Engineer: The target is a DUF3310 domain-containing protein from Sarumanvirus: MNFEIPKRHPFAVPESMVLPPNTAVPLTVHHPDYEHVNHPKHYNTHPSGVECVDIAELMLFNVGNAFKYVYRRGDKGKARQDIDKALWYLRRELDRLSLFVLKNPAHVVDCMYANDTFSEEVWALSYRVIALEPHPLVADFYSAIFDDCSISNYINSLEEAISLLERLKQET

The starting design is a 76-residue minibinder: SEDEAVYERLLGQVQALIAAVEAEIAADDGDDDDPNSEPNRRLRRLQRMLRGLLRHRNNPEMVAAVRFSFQVFKAQ

Co-folded model of the target and the binder:
């Protein structure tokens, strides 16, 4: 059975994050020199205030890169190209899973998936990113790539993520 | 406890909205085989919130985070 029943979507943000989105990014403390070194002057900060690296570095390589390209899309005026890069990484992840399954059929049950390494703190950041994302297709994309975790749920979430980005690209 | 009562109330609210969206989809037999239609995307978001409640059942701070996400979702 290649595609299971719809995945349960268990994402949460701590209650201390109840406040609505604020375009003044209160969680970001920018020192002028630090910002020029670590964040280019034209860096667009997400409304959640969450730094990309704080989530991406705990994701699997391909999915983390897809997240990065969507999260920072358009920072250099090339949003459609950034979406194409994210699509490339998601399709590569499906390819990786296909090769993994073929090489290790006895271990398919043990194969896990994107967010097994998330601490409670990283889960909270991911929920905040989803909740405060203003573009509905992009919020759904984050919801899909931050999803848990049986192999069939993961494949379904990757395919959903690809479909969402293809639609986003057409609207960009 | 109060935490348990808050959890059960939130769980019921999420489940009720899932049921409402499912009914909306069923009533629109125009159909949808489009997995990216707005009702289907809303359903998946809610199902993921439900999974979050189940995963974090014993962590009130994380349950509150799902509550926040749910409240923002409803306001849209």
């Amino acid at each position: 059975m290649n595609f299971e029943i719809p995945k349960r979507h268990p994402f949460a943000v701590p209650e201390s994050m109840v406040l609505p989105p604020n375009t003044a990014v209160p969680l970001t403390v920018h020192h002028p020199d630090y910002e020029h070194v670590n964040h280019p002057k034209h860096y667009n900060t997400h409304p959640s205030g969450v730094e990309c690296v704080d989530i991406a570095e705990l994701m699997l390589f391909n999915v983390g890169n897809a997240f990065k390209y969507v999260y920072r899309r358009g920072d250099k005026g090339k949003a459609r190209q950034d979406i194409d890069k994210a699509l490339w990484y998601l399709r590569r992840e499906l390819d990786r899973l296909s090769l993994f399954v073929l090489k290790n059929p006895a271990h398919v049950v043990d194969c896990m998936y994107a967010n097994d390494t998330f601490s409670e703190e990283v889960w909270a950041l991911s929920y905040r990113v989803i909740a405060l994302e203003p573009h509905p297709l992009v919020a759904d994309f984050y919801s899909a790539i931050f999803d848990d975790c049986s192999i069939s749920n993961y494949i379904n979430s990757l395919e959903e993520a690809i479909s969402l980005l293809e639609r986003l690209k057409q609207e960009t | 406890s109060e935490d348990e009562a808050v959890y059960e109330r939130l769980l019921g609210q999420v489940q009720a909205l899932i049921a409402a969206v499912e009914a909306e989809i069923a009533a629109d037999d125009g159909d949808d085989d489009d997995p990216n239609s707005e009702p289907n995307r809303r359903l998946r978001r809610l199902q993921r919130m439900l999974r979050g409640l189940l995963r974090h059942r014993n962590n009130p701070e994380m349950v509150a985070a799902v509550r926040f996400s749910f409240q923002v979702f409803k306001a849209q």

Where does it sit?

Analyst: Across a mostly helical face. Arginines on the binder's second helix meet the target's Asp140, Asp147, Asp148 and Glu160. That helix's end and the third helix cover target Trp123, Tyr127 and Ala131, while a binder loop reaches Ser163 and Arg167. All structures and effects on binding here are computed, not measured. Each trial changes the best binder so far, the parent, and the residues touched are the target's.

Engineer: His56, on the second helix, rests against Trp123 and Tyr127, hydrogen bonding to the latter. So if I introduce H56F, does predicted binding go down?

Analyst: Yes, it drops sharply. No reliable placement emerges. Phenylalanine keeps a ring but cannot make that hydrogen bond, which this parent may need.

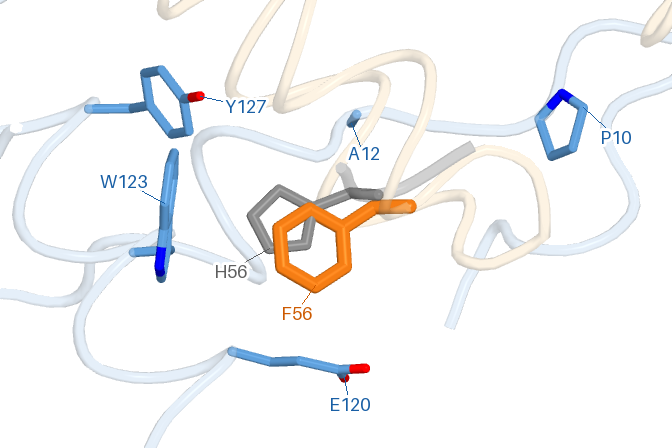
H56F near Trp123 and Tyr127, with the old side chain gray, the new one orange and target residues blue. The close-ups each come from a single predicted structure, whose polar contacts are dashed; the text counts only contacts that most of the models share.

Engineer: Val66, on the third helix, has no consistent contact. Predicted gain, loss or no change from V66G?

Analyst: A large loss. The binder shifts, and Gly66 only grazes Tyr127. Glycine's flexibility may weaken the helix.

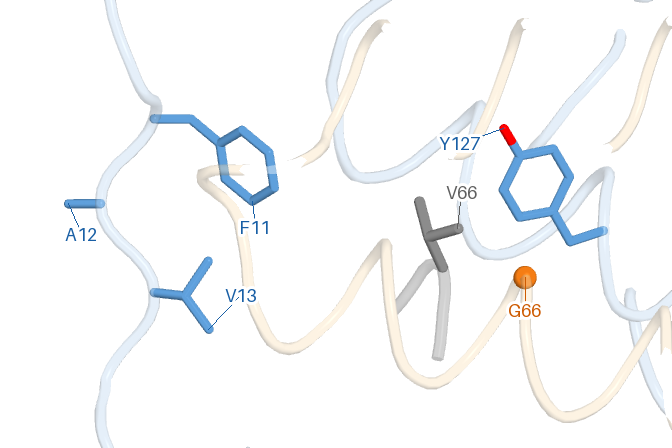
V66G with target Tyr127, Phe11 and Val13.

Engineer: Neighboring Ala65 just brushes Tyr127. Is A65S likely to harm binding?

Analyst: No, it is predicted to help greatly, and joins the parent. The binder shifts, with Ser65 lightly touching Ala124 and Tyr127. Such faint contacts don't explain the gain.

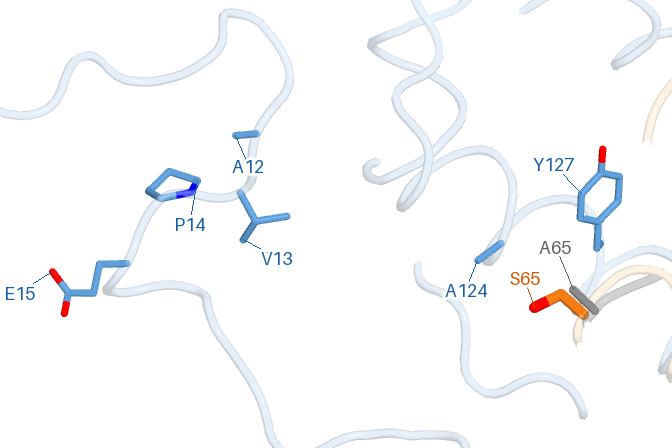
A65S with target Ala124 and Tyr127.

Engineer: Gly52, on the second helix, also skims Tyr127. Is the G52W variant a stronger predicted binder than the parent?

Analyst: No, far weaker. Trp52 lies against Trp123 and Tyr127, but the binder moves: its Arg55 leaves Trp123, and its His56 loses both Trp123 and the Tyr127 hydrogen bond. The double ring probably crowds its neighbors out.

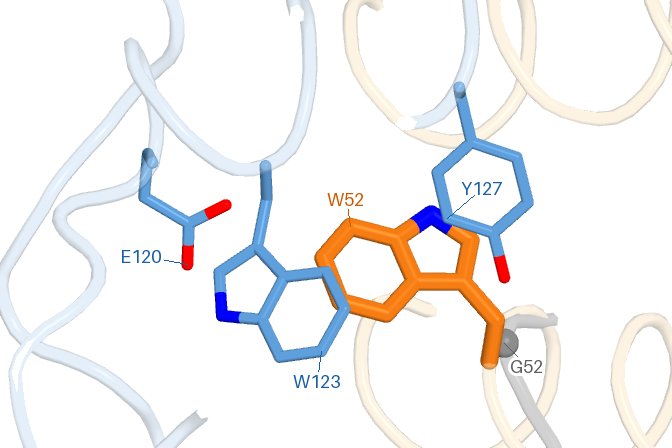
G52W by Trp123 and Tyr127, with the old binder overlaid on the new pose.

Engineer: Arg41, Arg51 and Arg55 form salt bridges with Asp140, Asp147 and Asp148 respectively, and Phe68 covers Ala131 and Leu132. If I introduce R41Q, R51P, R55P and F68I together, does predicted binding go down?

Analyst: Yes, steeply, leaving no dependable pose. Three positive charges vanish and two prolines interrupt the second helix. Either could hurt, but no single change can be blamed.

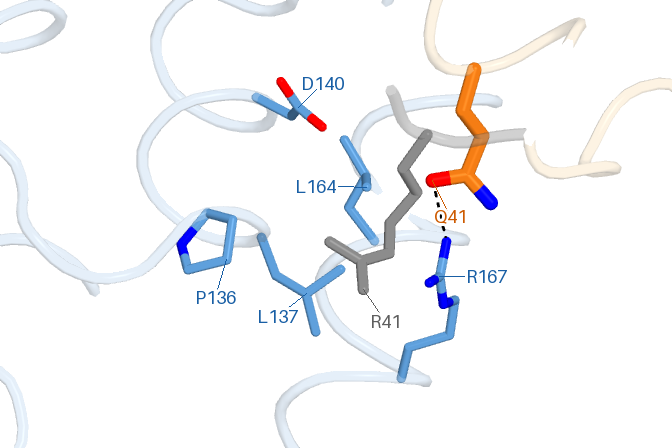
R41Q with target Leu137, Asp140 and Arg167.

Engineer: With Ser65 present, His56 still touches Trp123 and bonds to Tyr127. Predicted gain, loss or no change from H56F now?

Analyst: A large loss. Phe56 contacts Glu120 and Trp123 but leaves Tyr127. Binder Arg48 trades packing on Ala144 and Asp147 for Trp123, and new loop contacts apparently don't compensate.

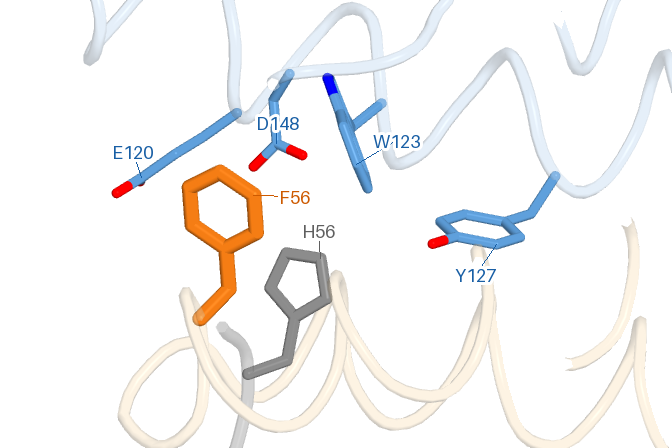
H56F with target Glu120, Trp123 and Tyr127.

Engineer: Ser69, on the third helix, scarcely reaches Tyr127 and Ala131. Is S69E likely to harm binding?

Analyst: No, it is likely beneficial, and is carried forward. Glu69 settles against Ile130 and Ala131. No salt bridge appears, so its longer reach and preference for helices probably matter more than charge.

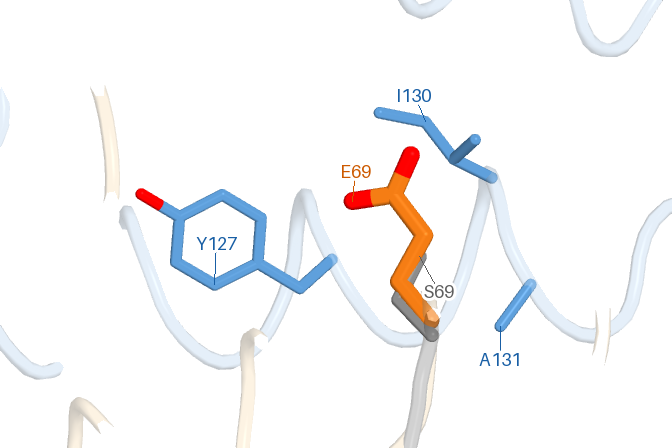
S69E with target Tyr127, Ile130 and Ala131.

Engineer: Arg55 touches Trp123, hydrogen bonds to Tyr127 and pairs with Asp147 and Asp148. Is the R55K variant predicted to bind more strongly?

Analyst: No, about equally, so arginine stays. Lysine keeps Trp123 and the Asp148 salt bridge, suggesting the other two links are dispensable.

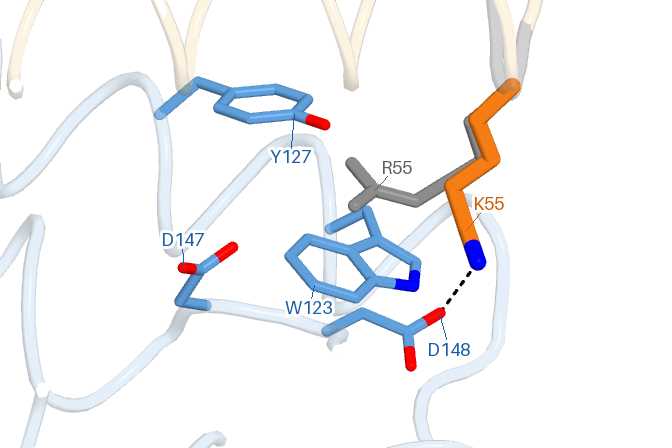
R55K with target Trp123, Tyr127, Asp147 and Asp148.

Engineer: Loop residue Asn36 bonds to Ser163 and Arg167, Arg48 bridges Asp147 and Glu160, Arg55 holds Asp148, and Val66 now meets Tyr127. If I introduce N36Q, R48Y, R55K and V66M, does predicted binding go down?

Analyst: Yes, it plunges, and the placement becomes uncertain. R55K alone is tolerated. Removing Arg48's charge between two acids is a plausible cause, though it isn't isolated.

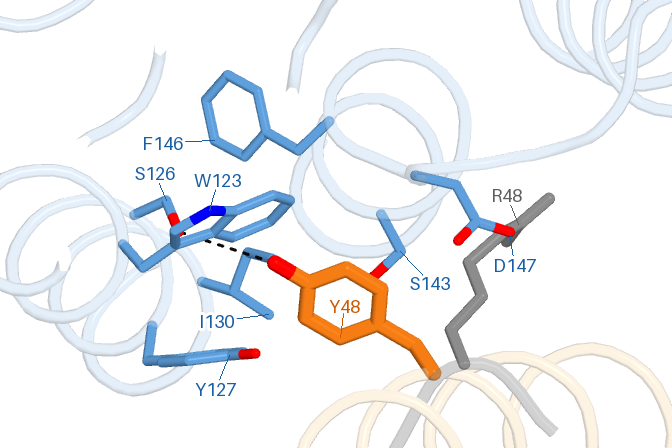
R48Y with target Trp123, Ser143 and Asp147.

Engineer: In the parent carrying Glu69, His56 retains Trp123 and its Tyr127 bond. Predicted gain, loss or no change from H56F here?

Analyst: Essentially no change, and the parent stands. Phe56 again meets Glu120 and Trp123. The binder shifts, its Arg48 exchanging both salt bridges for Trp123 and a Ser126 hydrogen bond. Glu69 may provide enough extra grip to make histidine optional.

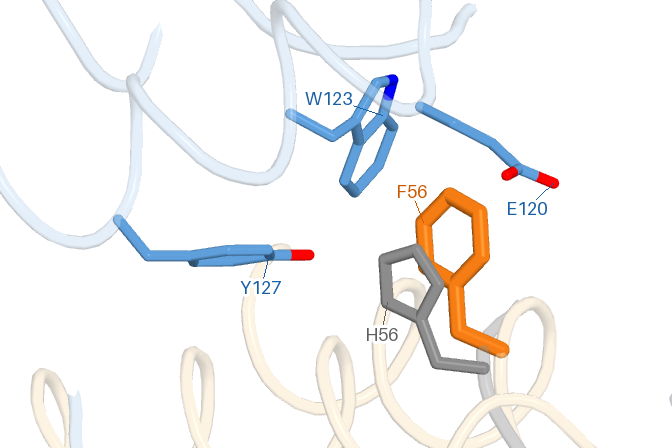
H56F by Glu120, Trp123 and Tyr127, with the old binder overlaid on the new pose.

Engineer: Gly52 grazes Tyr127 and His56 bonds to it. On the third helix, Met62 spans Glu120, Trp123, Ala124 and Tyr127, and Val72 touches Ala131. Are G52H, H56F, M62L and V72I together likely to harm binding?

Analyst: No, they are likely beneficial, and all four enter the parent. In a shifted pose, His52 lies against Trp123 and Tyr127 and hydrogen bonds to Tyr127 and Asp147. Phe56 keeps Trp123, Leu62 releases only Tyr127, and Ile72 stays on Ala131. His52, smaller than tryptophan, may inherit His56's bonding role, but the credit belongs to the set.

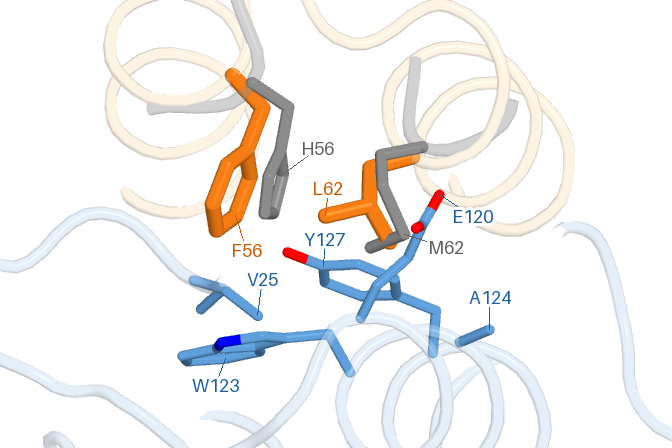
M62L and H56F by Glu120, Trp123, Ala124 and Tyr127, with the old binder overlaid on the new pose.

Engineer: Arg44, on the second helix, lies along Phe11 and Val13 and pairs with Glu160. Is the R44V variant a stronger predicted binder?

Analyst: No, weaker. Valine hardly reaches Glu160, and binder Asp34 loses its salt bridge with Arg167. The position seems to need length and positive charge.

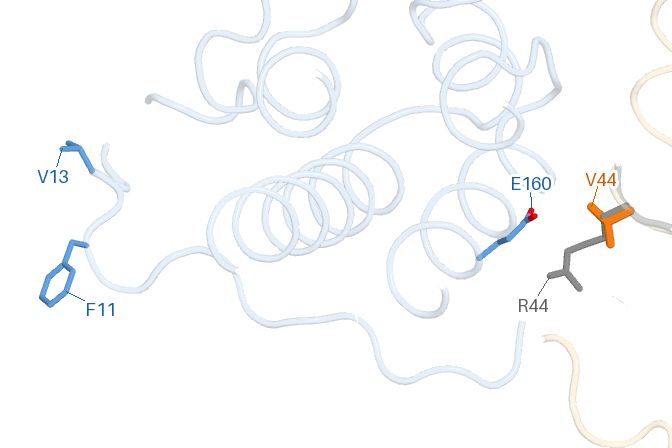
R44V with target Phe11, Val13 and Glu160.

Engineer: Glu61, on the third helix, sits near the similarly charged Glu120. If I introduce E61K, does predicted binding go down?

Analyst: No, it holds steady, and glutamate stays. Lysine touches Glu120 without forming a salt bridge. The repulsion probably costs little.

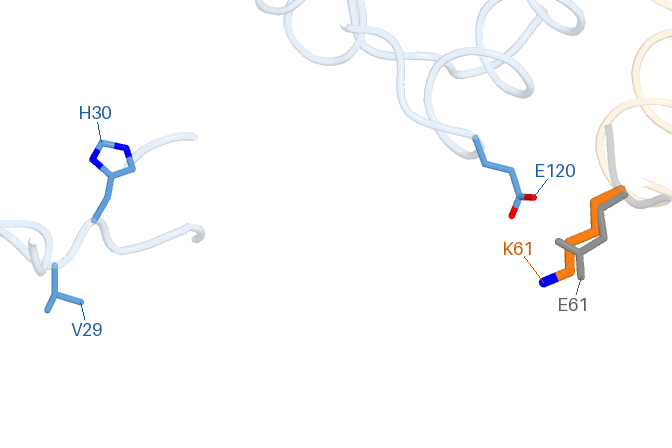
E61K with target Glu120, Val29 and His30.

Engineer: Glu69 rests on Ile130 and Ala131. Predicted gain, loss or no change from E69P?

Analyst: A large loss, with no trustworthy pose. Proline lacks the backbone hydrogen a helix needs, so it probably distorts this stretch.

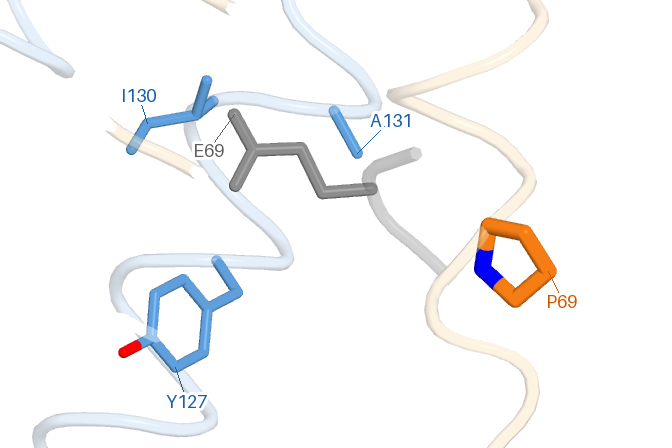
E69P by Tyr127, Ile130 and Ala131, with the variant overlaid on the earlier pose.

Engineer: Asn36 touches Leu164 and hydrogen bonds to Ser163 and, through a backbone link, Arg167. Is N36L likely to harm binding?

Analyst: No, it is likely neutral, and isn't kept. Leucine packs against all three, perhaps offsetting the missing hydrogen bonds, while binder Arg48 loses its Asp147 salt bridge but bonds to Ser143.

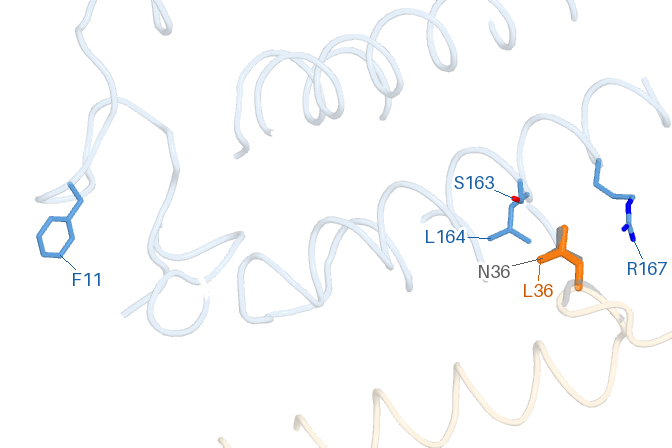
N36L with target Ser163, Leu164 and Arg167.

Engineer: Gln47, on the second helix, leans on Val13. Is the Q47F variant predicted to bind more strongly?

Analyst: No, more weakly. The ring finds no stable partner, the binder shifts, and its Asp34 and Arg41 lose Arg167 and Leu164 respectively. Rigid bulk may fit poorly beside this target loop.

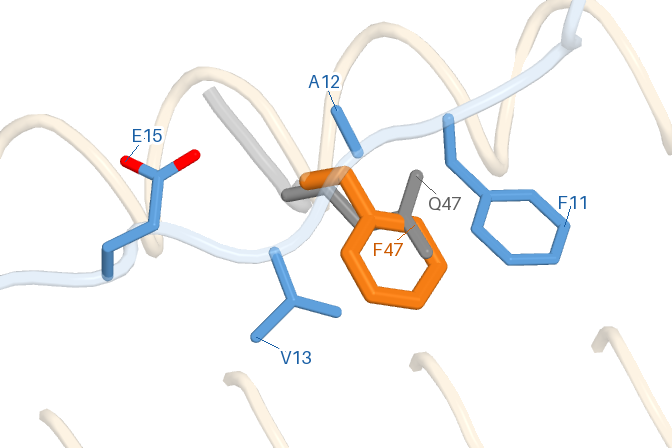
Q47F with target Phe11, Ala12 and Val13.

Engineer: Val66 sits against Tyr127. If I introduce V66I, does predicted binding go down?

Analyst: No, it holds steady, so valine remains. Isoleucine makes the same contact, and its extra carbon apparently adds nothing.

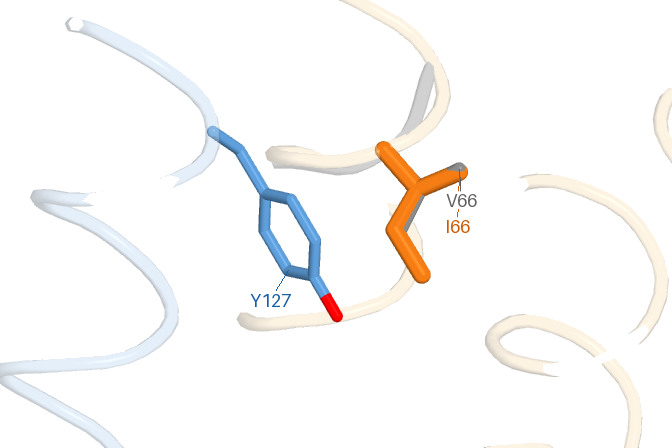
V66I with target Tyr127.

Engineer: Arg41 pairs with Asp140, His52 bonds to Tyr127 and Asp147, Phe56 touches Trp123, and Glu69 meets Ile130 and Ala131. Predicted gain, loss or no change from R41L, H52V, F56L and E69F?

Analyst: A large loss. The binder docks differently, with Leu41 on Glu160, Val52 and Phe69 on Tyr127, and Leu56 barely reaching that tyrosine. Nonpolar replacements cannot supply the salt bridge or hydrogen bonds, a likely cause, though individual effects are inseparable.

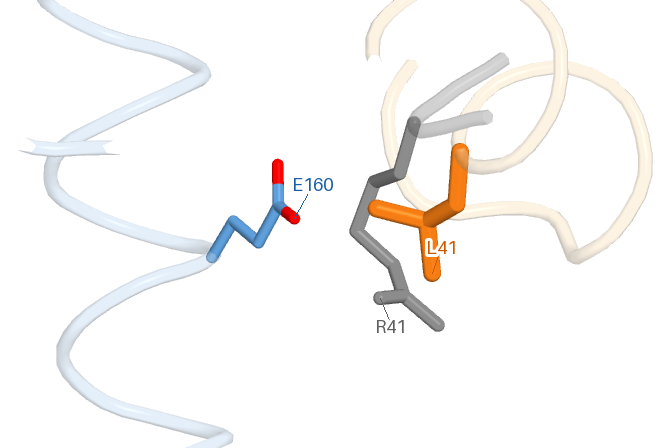
R41L by Glu160, with the old binder overlaid on the new pose.

Engineer: Which design comes out best overall?

Analyst: The one carrying G52H, H56F, M62L, A65S, S69E and V72I, confidently placed and predicted to bind far better than the start: SEDEAVYERLLGQVQALIAAVEAEIAADDGDDDDPNSEPNRRLRRLQRMLRHLLRFRNNPELVASVRFEFQIFKAQ

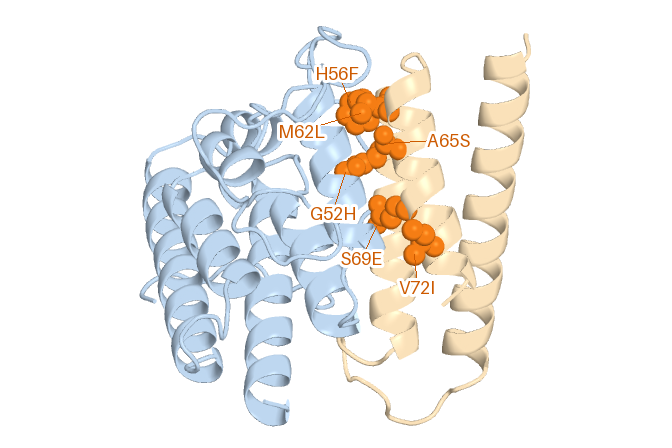
The final complex, with the target pale blue, the binder pale orange and side chains differing from the start as orange spheres.

Engineer: What does this target want from a binder?

Analyst: The predictions favor long, positive side chains facing its acids: binder Arg41 and Arg45 at Asp140, Arg44 at Glu160, Arg48 and Arg51 at Asp147, and arginine or lysine at 55 beside Asp148. Among these, only 44 and 55 are tested singly.

Around target Trp123 and Tyr127, they favor a hydrogen-bonding histidine at binder position 56, or at 52 alongside Phe56 and Leu62, with serine at 65 and valine or isoleucine at 66. Binder Glu69 reaches Ile130 and Ala131, with Phe68 and Ile72 adding nonpolar cover over Ala131. Positions 36 and 61 allow some latitude.

They disfavor helical prolines, glycine at 66, tryptophan at 52, phenylalanine at 47 and valine at 44. Phenylalanine at 56 is risky on its own, being tolerated only in designs that already carry Glu69.